# Mutating a nanobody against an Arthrobacter HPr protein

The target is an HPr family phosphocarrier protein from an unclassified Arthrobacter.

Target sequence: MYTRKATVAASVGLHARPAAVFVRAVNQTGLPVTLTKDGTAIVDGRSLLEVMSADFRHGTVVEIAVGTCDADEKAIRKAVDHLADLLHTDLTDPS

Starting nanobody sequence: DVQLVESGGGLVQPGGSLRLSCAASESILRIYAMAWYRQGPGEQRELVAVITLEGTPEYADSVKGRFTISRDNAKNMVYLLMSNLRPEDTAVYYCNRDPYAPWGQGTQVTVSS

In silico complex, binder last:
């Protein structure tokens, strides 16, 4: 199973606009993306409510994975890497 | 800063309904998510409903099917329609955009026979 760890760069954490930007990106993958921190409860990355409830603060190390699905392994790696790179931005509107 | 004033709470019997209102002092058109939180006696504040700027709602499992969140961006209002209320819904209810923005006073909802 391919996973990546990434550190939340957004100063307000995954709340409000940063959360909405990230969740939209997750949904655009079409994959059942999951998030965890410190091996705790699995968070559905497709759900704005779950992401905000988990309180992924600035500086939190998040593990990004994909749940059970039929997708190609290369597509999964590409999506996980993209989302990890996205977490390293401040998750604001594109210029 | 946007100030938020919650209202509409009260005492209600199990199975009853209440509509909570959240009035914002300024436009909420730029606030990408508005949410309702609640804090029961001796408990941590929990997120129960969120609504995006586009009007897409999501709910915690504990309230799904019973609560309806909505927002009226033109009036700078956020609402929570609560139906089929249970004693465990007893809490102070707050609206906010995130847990680190300033909190309002909240509105007390008490569900008791």
């Amino acid at each position: 199973m391919y996973t990546r760890k990434a550190t939340v760069a957004a100063s307000v954490g995954l709340h409000a606009r940063p959360a909405a930007v990230f969740v939209r990106a997750v949904n655009q993958t079409g994959l059942p993306v999951t998030l965890t921190k410190d091996g705790t409860a699995i968070v559905d990355g497709r759900s704005l409510l779950e992401v905000m409830s988990a309180d992924f603060r600035h500086g939190t190390v998040v593990e990004i994975a994909v749940g059970t699905c039929d997708a190609d392994e290369k597509a999964i790696r590409k999506a996980v890497d993209h989302l990890a790179d996205l977490l390293h931005t401040d998750l604001t509107d594109p210029s | 800063d946007v100030q938020l004033v919650e209202s509409g709470g009260g005492l209600v019997q199990p199975g009853g309904s209440l509509r909570l209102s959240c009035a914002a002092s300024e436009s909420i058109l730029r606030i990408y998510a508005m949410a309702w939180y609640r804090q029961g006696p001796g408990e941590q504040r929990e997120l129960v409903a969120v609504i995006t700027l586009e009007g897409t709602p999501e709910y915690a499992d504990s309230v799904k099917g019973r609560f309806t969140i909505s927002r009226d961006n033109a009036k700078n209002m956020v609402y929570l329609l609560m139906s089929n209320l249970r004693p465990e819904d007893t809490a102070v209810y707050y609206c906010n955009r995130d847990p680190y923005a300033p909190w309002g006073q909240g509105t007390q909802v008490t569900v008791s026979s």

The site comprises target helix residues R17, A20, R24, L48, L49, E50, M52 and S53, and loop residues V12, H15, A16 and S47. Numbering runs sequentially along each chain, without an antibody scheme. All structures and binding effects are computed, not measured.

Initially, binder L47 and V50 cover the hydrophobic patch of target L48, L49 and M52, with polar contacts around it. Each step mutates the reference, the best nanobody so far, and only improvements carry forward.

## Step 1: R97Y, P99Y, Y100F

The predicted effect of R97Y, P99Y and Y100F is reduced target engagement. In CDR3, P99 rests against target H15, and Y100 hydrogen-bonds to target D55 and R57. The mutations remove a charge, a backbone constraint and the Y100 hydroxyl, but the variant has no reliable placement to show which matters.

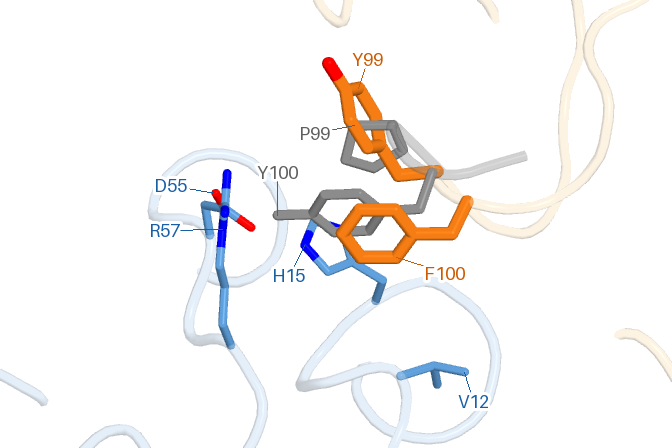
Y100F and P99Y near target H15, D55 and R57, with old side chains gray, new ones orange and target residues blue. Here and below, any dashes link polar atoms that lie close in one sampled model; the description keeps to bonds found in a majority of the models.

## Step 2: A33G, V50I

In silico, A33G and V50I should sharply lower affinity. A33 in CDR1 grazes target L48 and M52, while V50 in CDR2 meets target L48 and L49. The new geometry is uncertain: isoleucine may crowd the patch, or glycine may loosen CDR1.

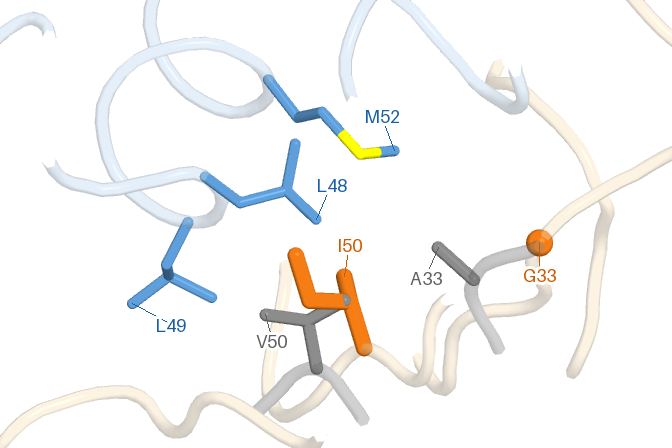
V50I and A33G beside target L48, L49 and M52.

## Step 3: Y32R, E58H, Y59L

According to the structural model, Y32R, E58H and Y59L greatly decrease binding. E58 in CDR2 hydrogen-bonds to target S47 and the backbone of L48 and L49, an arrangement suited to a carboxylate. Histidine probably cannot reproduce it, and Y32R puts a positive charge where tyrosine bonded to target R17. No dependable complex emerges to check either idea.

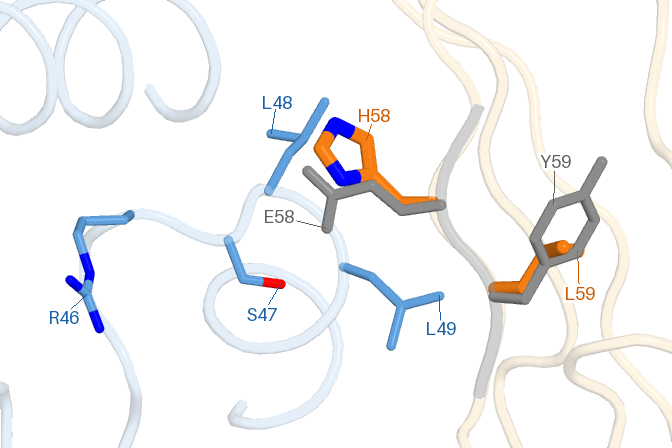
E58H and Y59L, overlaid on the reference pose, near target S47, L48 and L49.

## Step 4: G55D, P99I

With G55D and P99I, predicted engagement falls. G55 in CDR2 has no lasting target contact, while binder P99 leans on target H15. Replacing glycine and proline could reshape both loops, but the variant's position is unresolved, leaving the cause open.

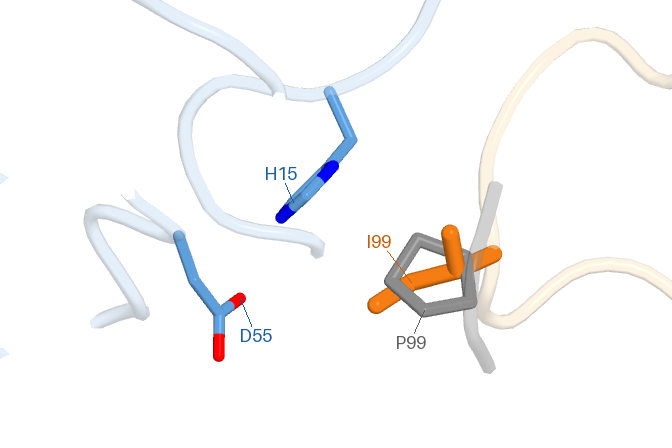
P99I near target H15 and D55.

## Step 5: Y32D, E58I, Y59F

Y32D, E58I and Y59F are expected to lower affinity substantially. Isoleucine's side chain cannot hydrogen-bond around target S47, and aspartate removes the ring lying against target R17. Either loss could matter, though the new contacts cannot be established.

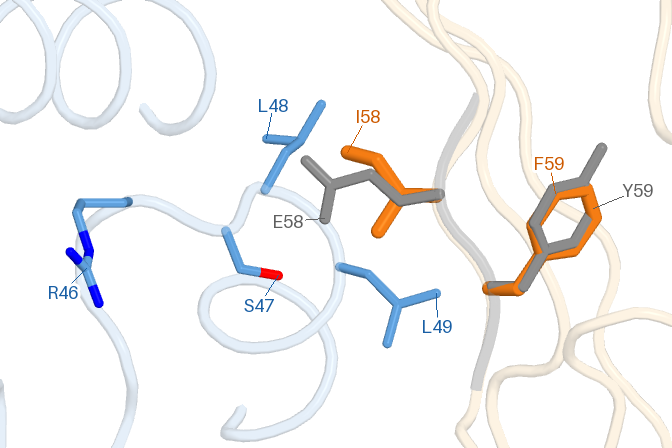
E58I and Y59F, superimposed on the reference pose, beside target S47, L48 and L49.

## Step 6: A33P, T52D, A101G

In the model, A33P, T52D and A101G increase binding, and this variant becomes the reference. Binder position 33 trades glancing contact with target L48 and M52 for packing against A16 and A20. Binder L53 also reaches target A20, while binder D98 loses its packing with target H15.

Binder D52 only skims target L48, as threonine did, and binder position 101 still lacks a steady partner. Proline's compact ring plausibly suits the small target alanines, but its contribution is not isolated.

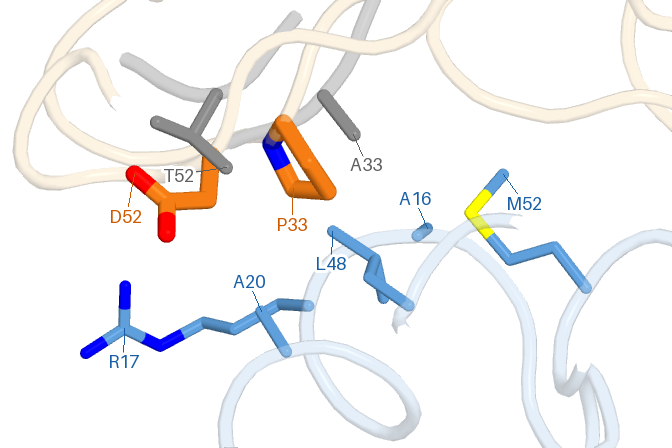
A33P and T52D with target A16, R17, A20 and L48.

## Step 7: I31L, P33L, Y100N

The computed effect of I31L, P33L and Y100N is much weaker engagement. Binder I31 bonds to target R17 through backbone, which leucine could preserve. Leucine at 33 may be too large beside target A16 and A20, and N100 lacks the ring that met target H15. The bound arrangement is uncertain.

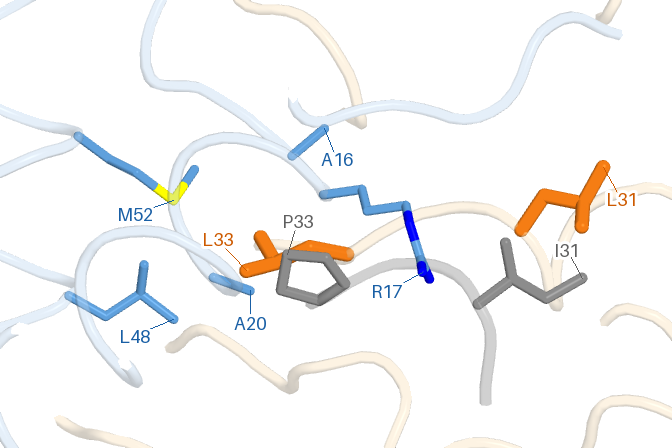
P33L and I31L near target A16, R17 and A20.

## Step 8: E54P, E58D, P99R

In silico, E54P, E58D and P99R should lower affinity. In CDR2, P54 still touches target R24 but loses glutamate's salt bridge, while D58 keeps the hydrogen bonds around target S47 but no longer packs against L48. Binder L53 also slips from target A20. A new salt bridge from binder R99 to target D55 apparently fails to compensate.

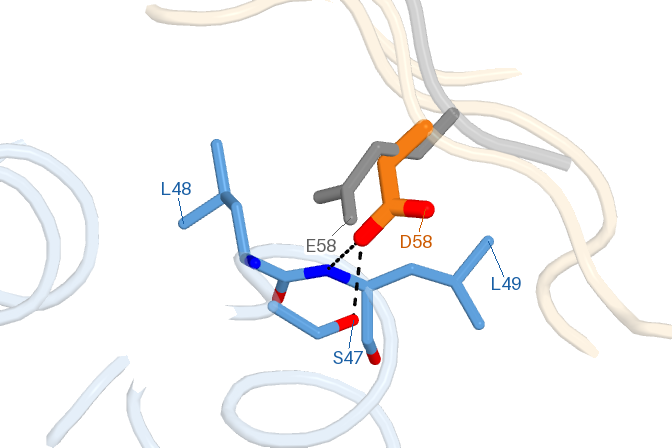
E58D beside target S47, L48 and L49.

## Step 9: E58L, Y100E

According to the model, E58L and Y100E strongly decrease binding. Leucine cannot accept hydrogen bonds from target S47 and the neighboring backbone as the carboxylate does, and binder E100 might repel target D55. Without a trustworthy pose, both explanations remain tentative.

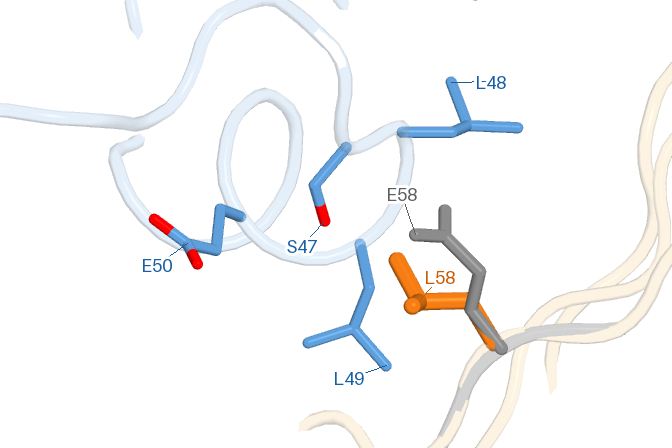
E58L, laid onto the reference pose, near target S47, L48, L49 and E50.

## Step 10: I31Y, P33A, P99I

With I31Y, P33A and P99I, predicted engagement drops steeply. Binder Y31 retains the backbone bond to target R17, binder I99 still meets target H15, and binder Y100 gains contact with target V12. Alanine at 33 keeps target A16 but loses A20, a possible cause, although such modest changes hardly explain the size of the drop.

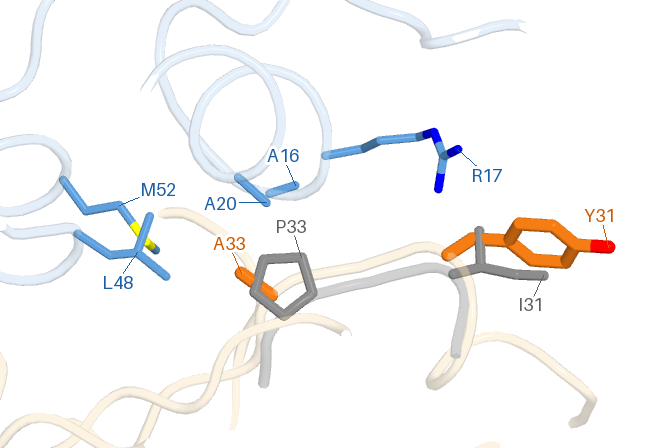
P33A and I31Y with target A16, R17 and A20.

## Step 11: P33Y, E58W, P99H

P33Y, E58W and P99H are expected to lower affinity markedly. Aromatic rings replace the smaller side chains facing target A20, S47 and H15, respectively. No clear binding mode results, perhaps because of crowding and the missing carboxylate.

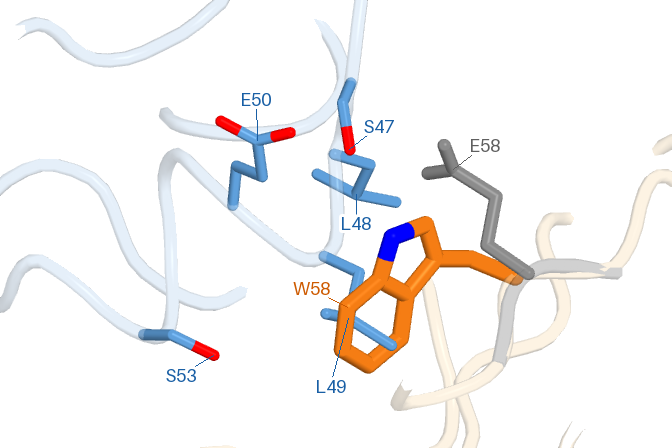
E58W, overlaid on the reference pose, near target S47, L49 and S53.

## Step 12: V50D, D52Y, D98Y

The model indicates that V50D, D52Y and D98Y greatly decrease binding. Aspartate at 50 would put a charge against target L48 and L49, where shedding water is probably costly. The tyrosines add bulk where the aspartates only brushed target L48 and V12. Where they settle is unclear.

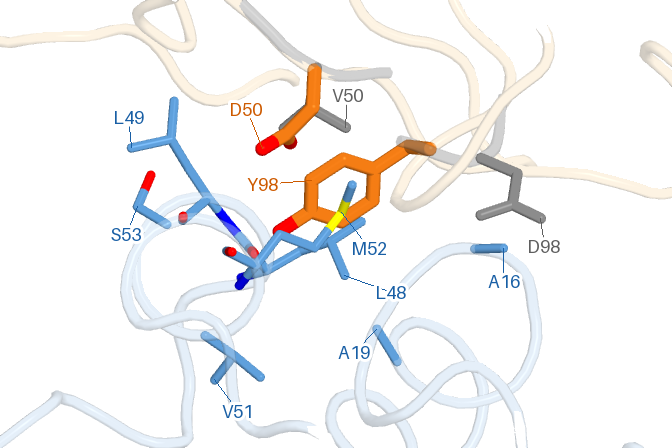
D98Y and V50D, superimposed on the reference pose, near target A16, L48, L49 and M52.

## Step 13: R30F, P33Y, D52E

The predicted effect of R30F, P33Y and D52E is a large loss of engagement. Binder R30 and D52 have only marginal contacts, whereas P33 sits against target A16 and A20. An oversized tyrosine there is a reasonable suspect, though the variant cannot be placed reliably.

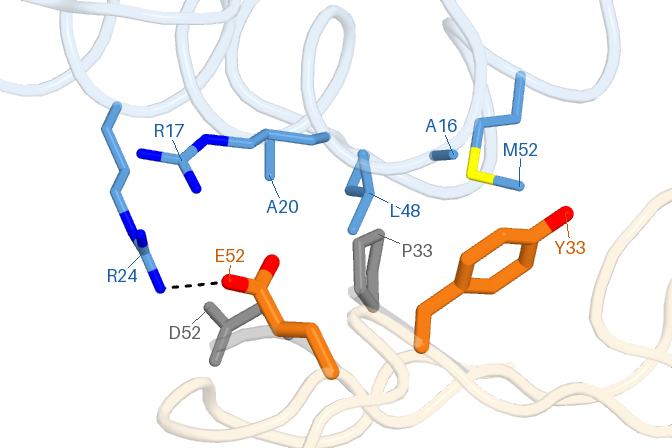
P33Y and D52E beside target A16, A20, R24 and L48.

## Step 14: P33A, P99Y, Y100I

In silico, P33A, P99Y and Y100I should sharply lower affinity. Binder A33 merely grazes the target alanines that proline covered. Binder Y99 maintains contact with target H15, but I100 loses tyrosine's contacts with target H15, D55 and R57. Loosening CDR1 and CDR3 together may account for the decline.

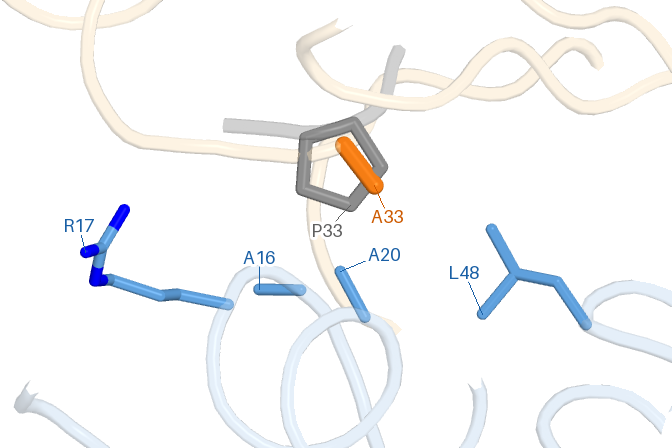
P33A near target A16, R17, A20 and L48.

## Step 15: I31Y, G55D, Y59D

According to the structural model, I31Y, G55D and Y59D increase binding, so all three join the reference. Their contacts hardly change: binder Y31 keeps the backbone bond to target R17, binder D55 has no stable partner, and binder D59 lightly touches target L49. Framework residue A60 now packs against target L49, suggesting an indirect benefit that cannot be assigned to one mutation.

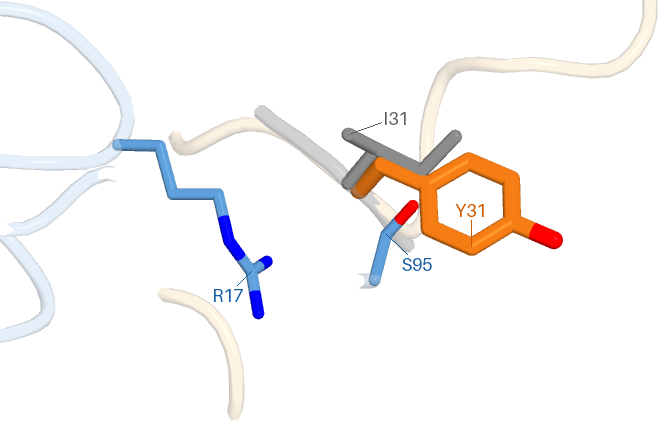
I31Y with target R17 and S95.

## Step 16: L53V, E58W

With L53V and E58W, computed engagement falls far below the reference. The shorter valine may not reach target A20, and tryptophan cannot stand in for the carboxylate at target S47. The modelled complex is too uncertain to separate these effects.

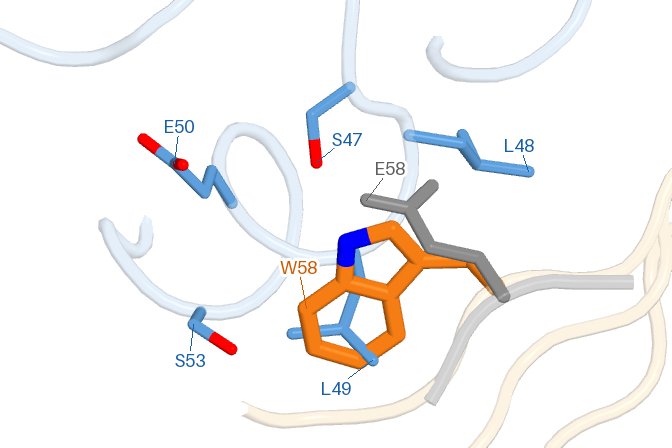
E58W, laid onto the reference pose, beside target S47, L48 and L49.

## Step 17: V50E, E54S, Y100I

V50E, E54S and Y100I are expected to lower affinity severely. They bring charge to target L48 and L49, remove the salt bridge to target R24, and give up the hydrogen bond to target D55. Any of these might contribute, and no convincing pose is found.

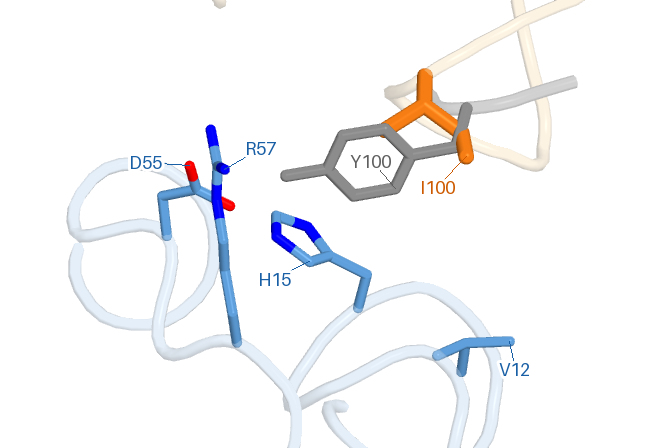
Y100I, overlaid on the reference pose, near target V12, H15, D55 and R57.

## Step 18: P99I, Y100P

In the model, P99I and Y100P increase binding, and both are kept. These positions give up packing with target H15 and the hydrogen bond to target D55, leaving only faint contact with target A16 and V12. Instead, binder D98 now lies against and hydrogen-bonds to target H15, and binder V50 extends to target M52. Shifting the proline by one position may reshape CDR3 in favor of D98.

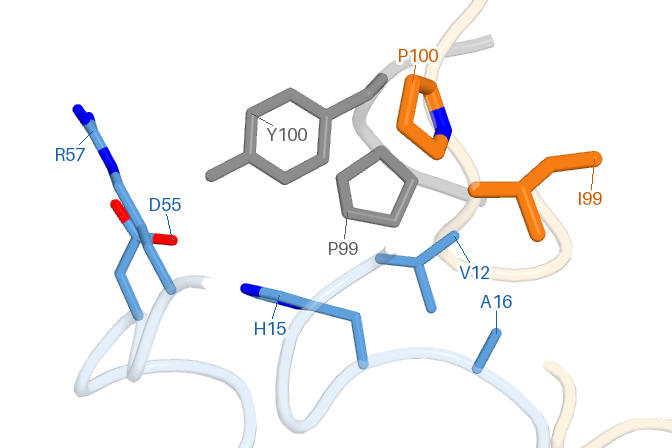
Y100P and P99I near target V12, H15, A16 and D55.

## The resulting nanobody

The best design carries I31Y, A33P, T52D, G55D, Y59D, P99I, Y100P and A101G. Its predicted binding is far better than the starting design's, and its interface is modelled with confidence.

Final sequence: DVQLVESGGGLVQPGGSLRLSCAASESILRYYPMAWYRQGPGEQRELVAVIDLEDTPEDADSVKGRFTISRDNAKNMVYLLMSNLRPEDTAVYYCNRDIPGPWGQGTQVTVSS

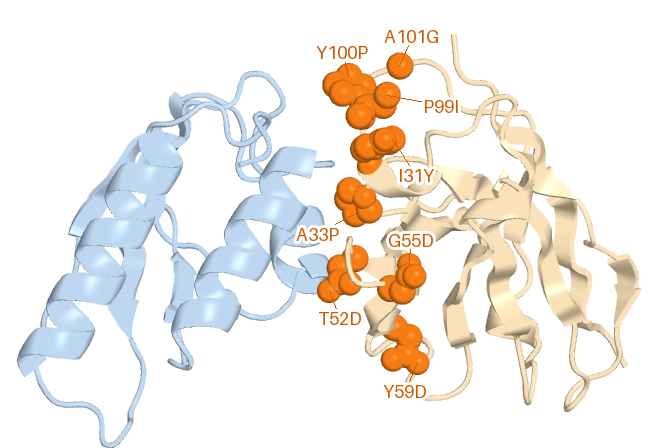
The whole final complex, with the target pale blue, the binder pale orange and side chains that differ from the start as orange spheres.

## What the predictions favor

The predictions favor a hydrophobic center, with binder L47, V50 and A60 covering target L48, L49 and M52. Beside it, compact P33 fits target A16, R17 and A20, supported by binder L53 and the backbone bond at binder position 31.

Acidic binder side chains supply the polar anchors: E58 for target S47 and the L48 and L49 backbone, E54 for target R24, and D98 for target H15 and the A16 backbone.

The changes to avoid appear to be charge at binder position 50, alanine or bulky residues in place of P33, and replacement of E54 or E58, although each is tested only alongside other mutations. Context matters too: P99I appears in two losing variants before succeeding with Y100P, so the predictions seem to favor a CDR3 shape that presents D98 to target H15 over preserving every original contact.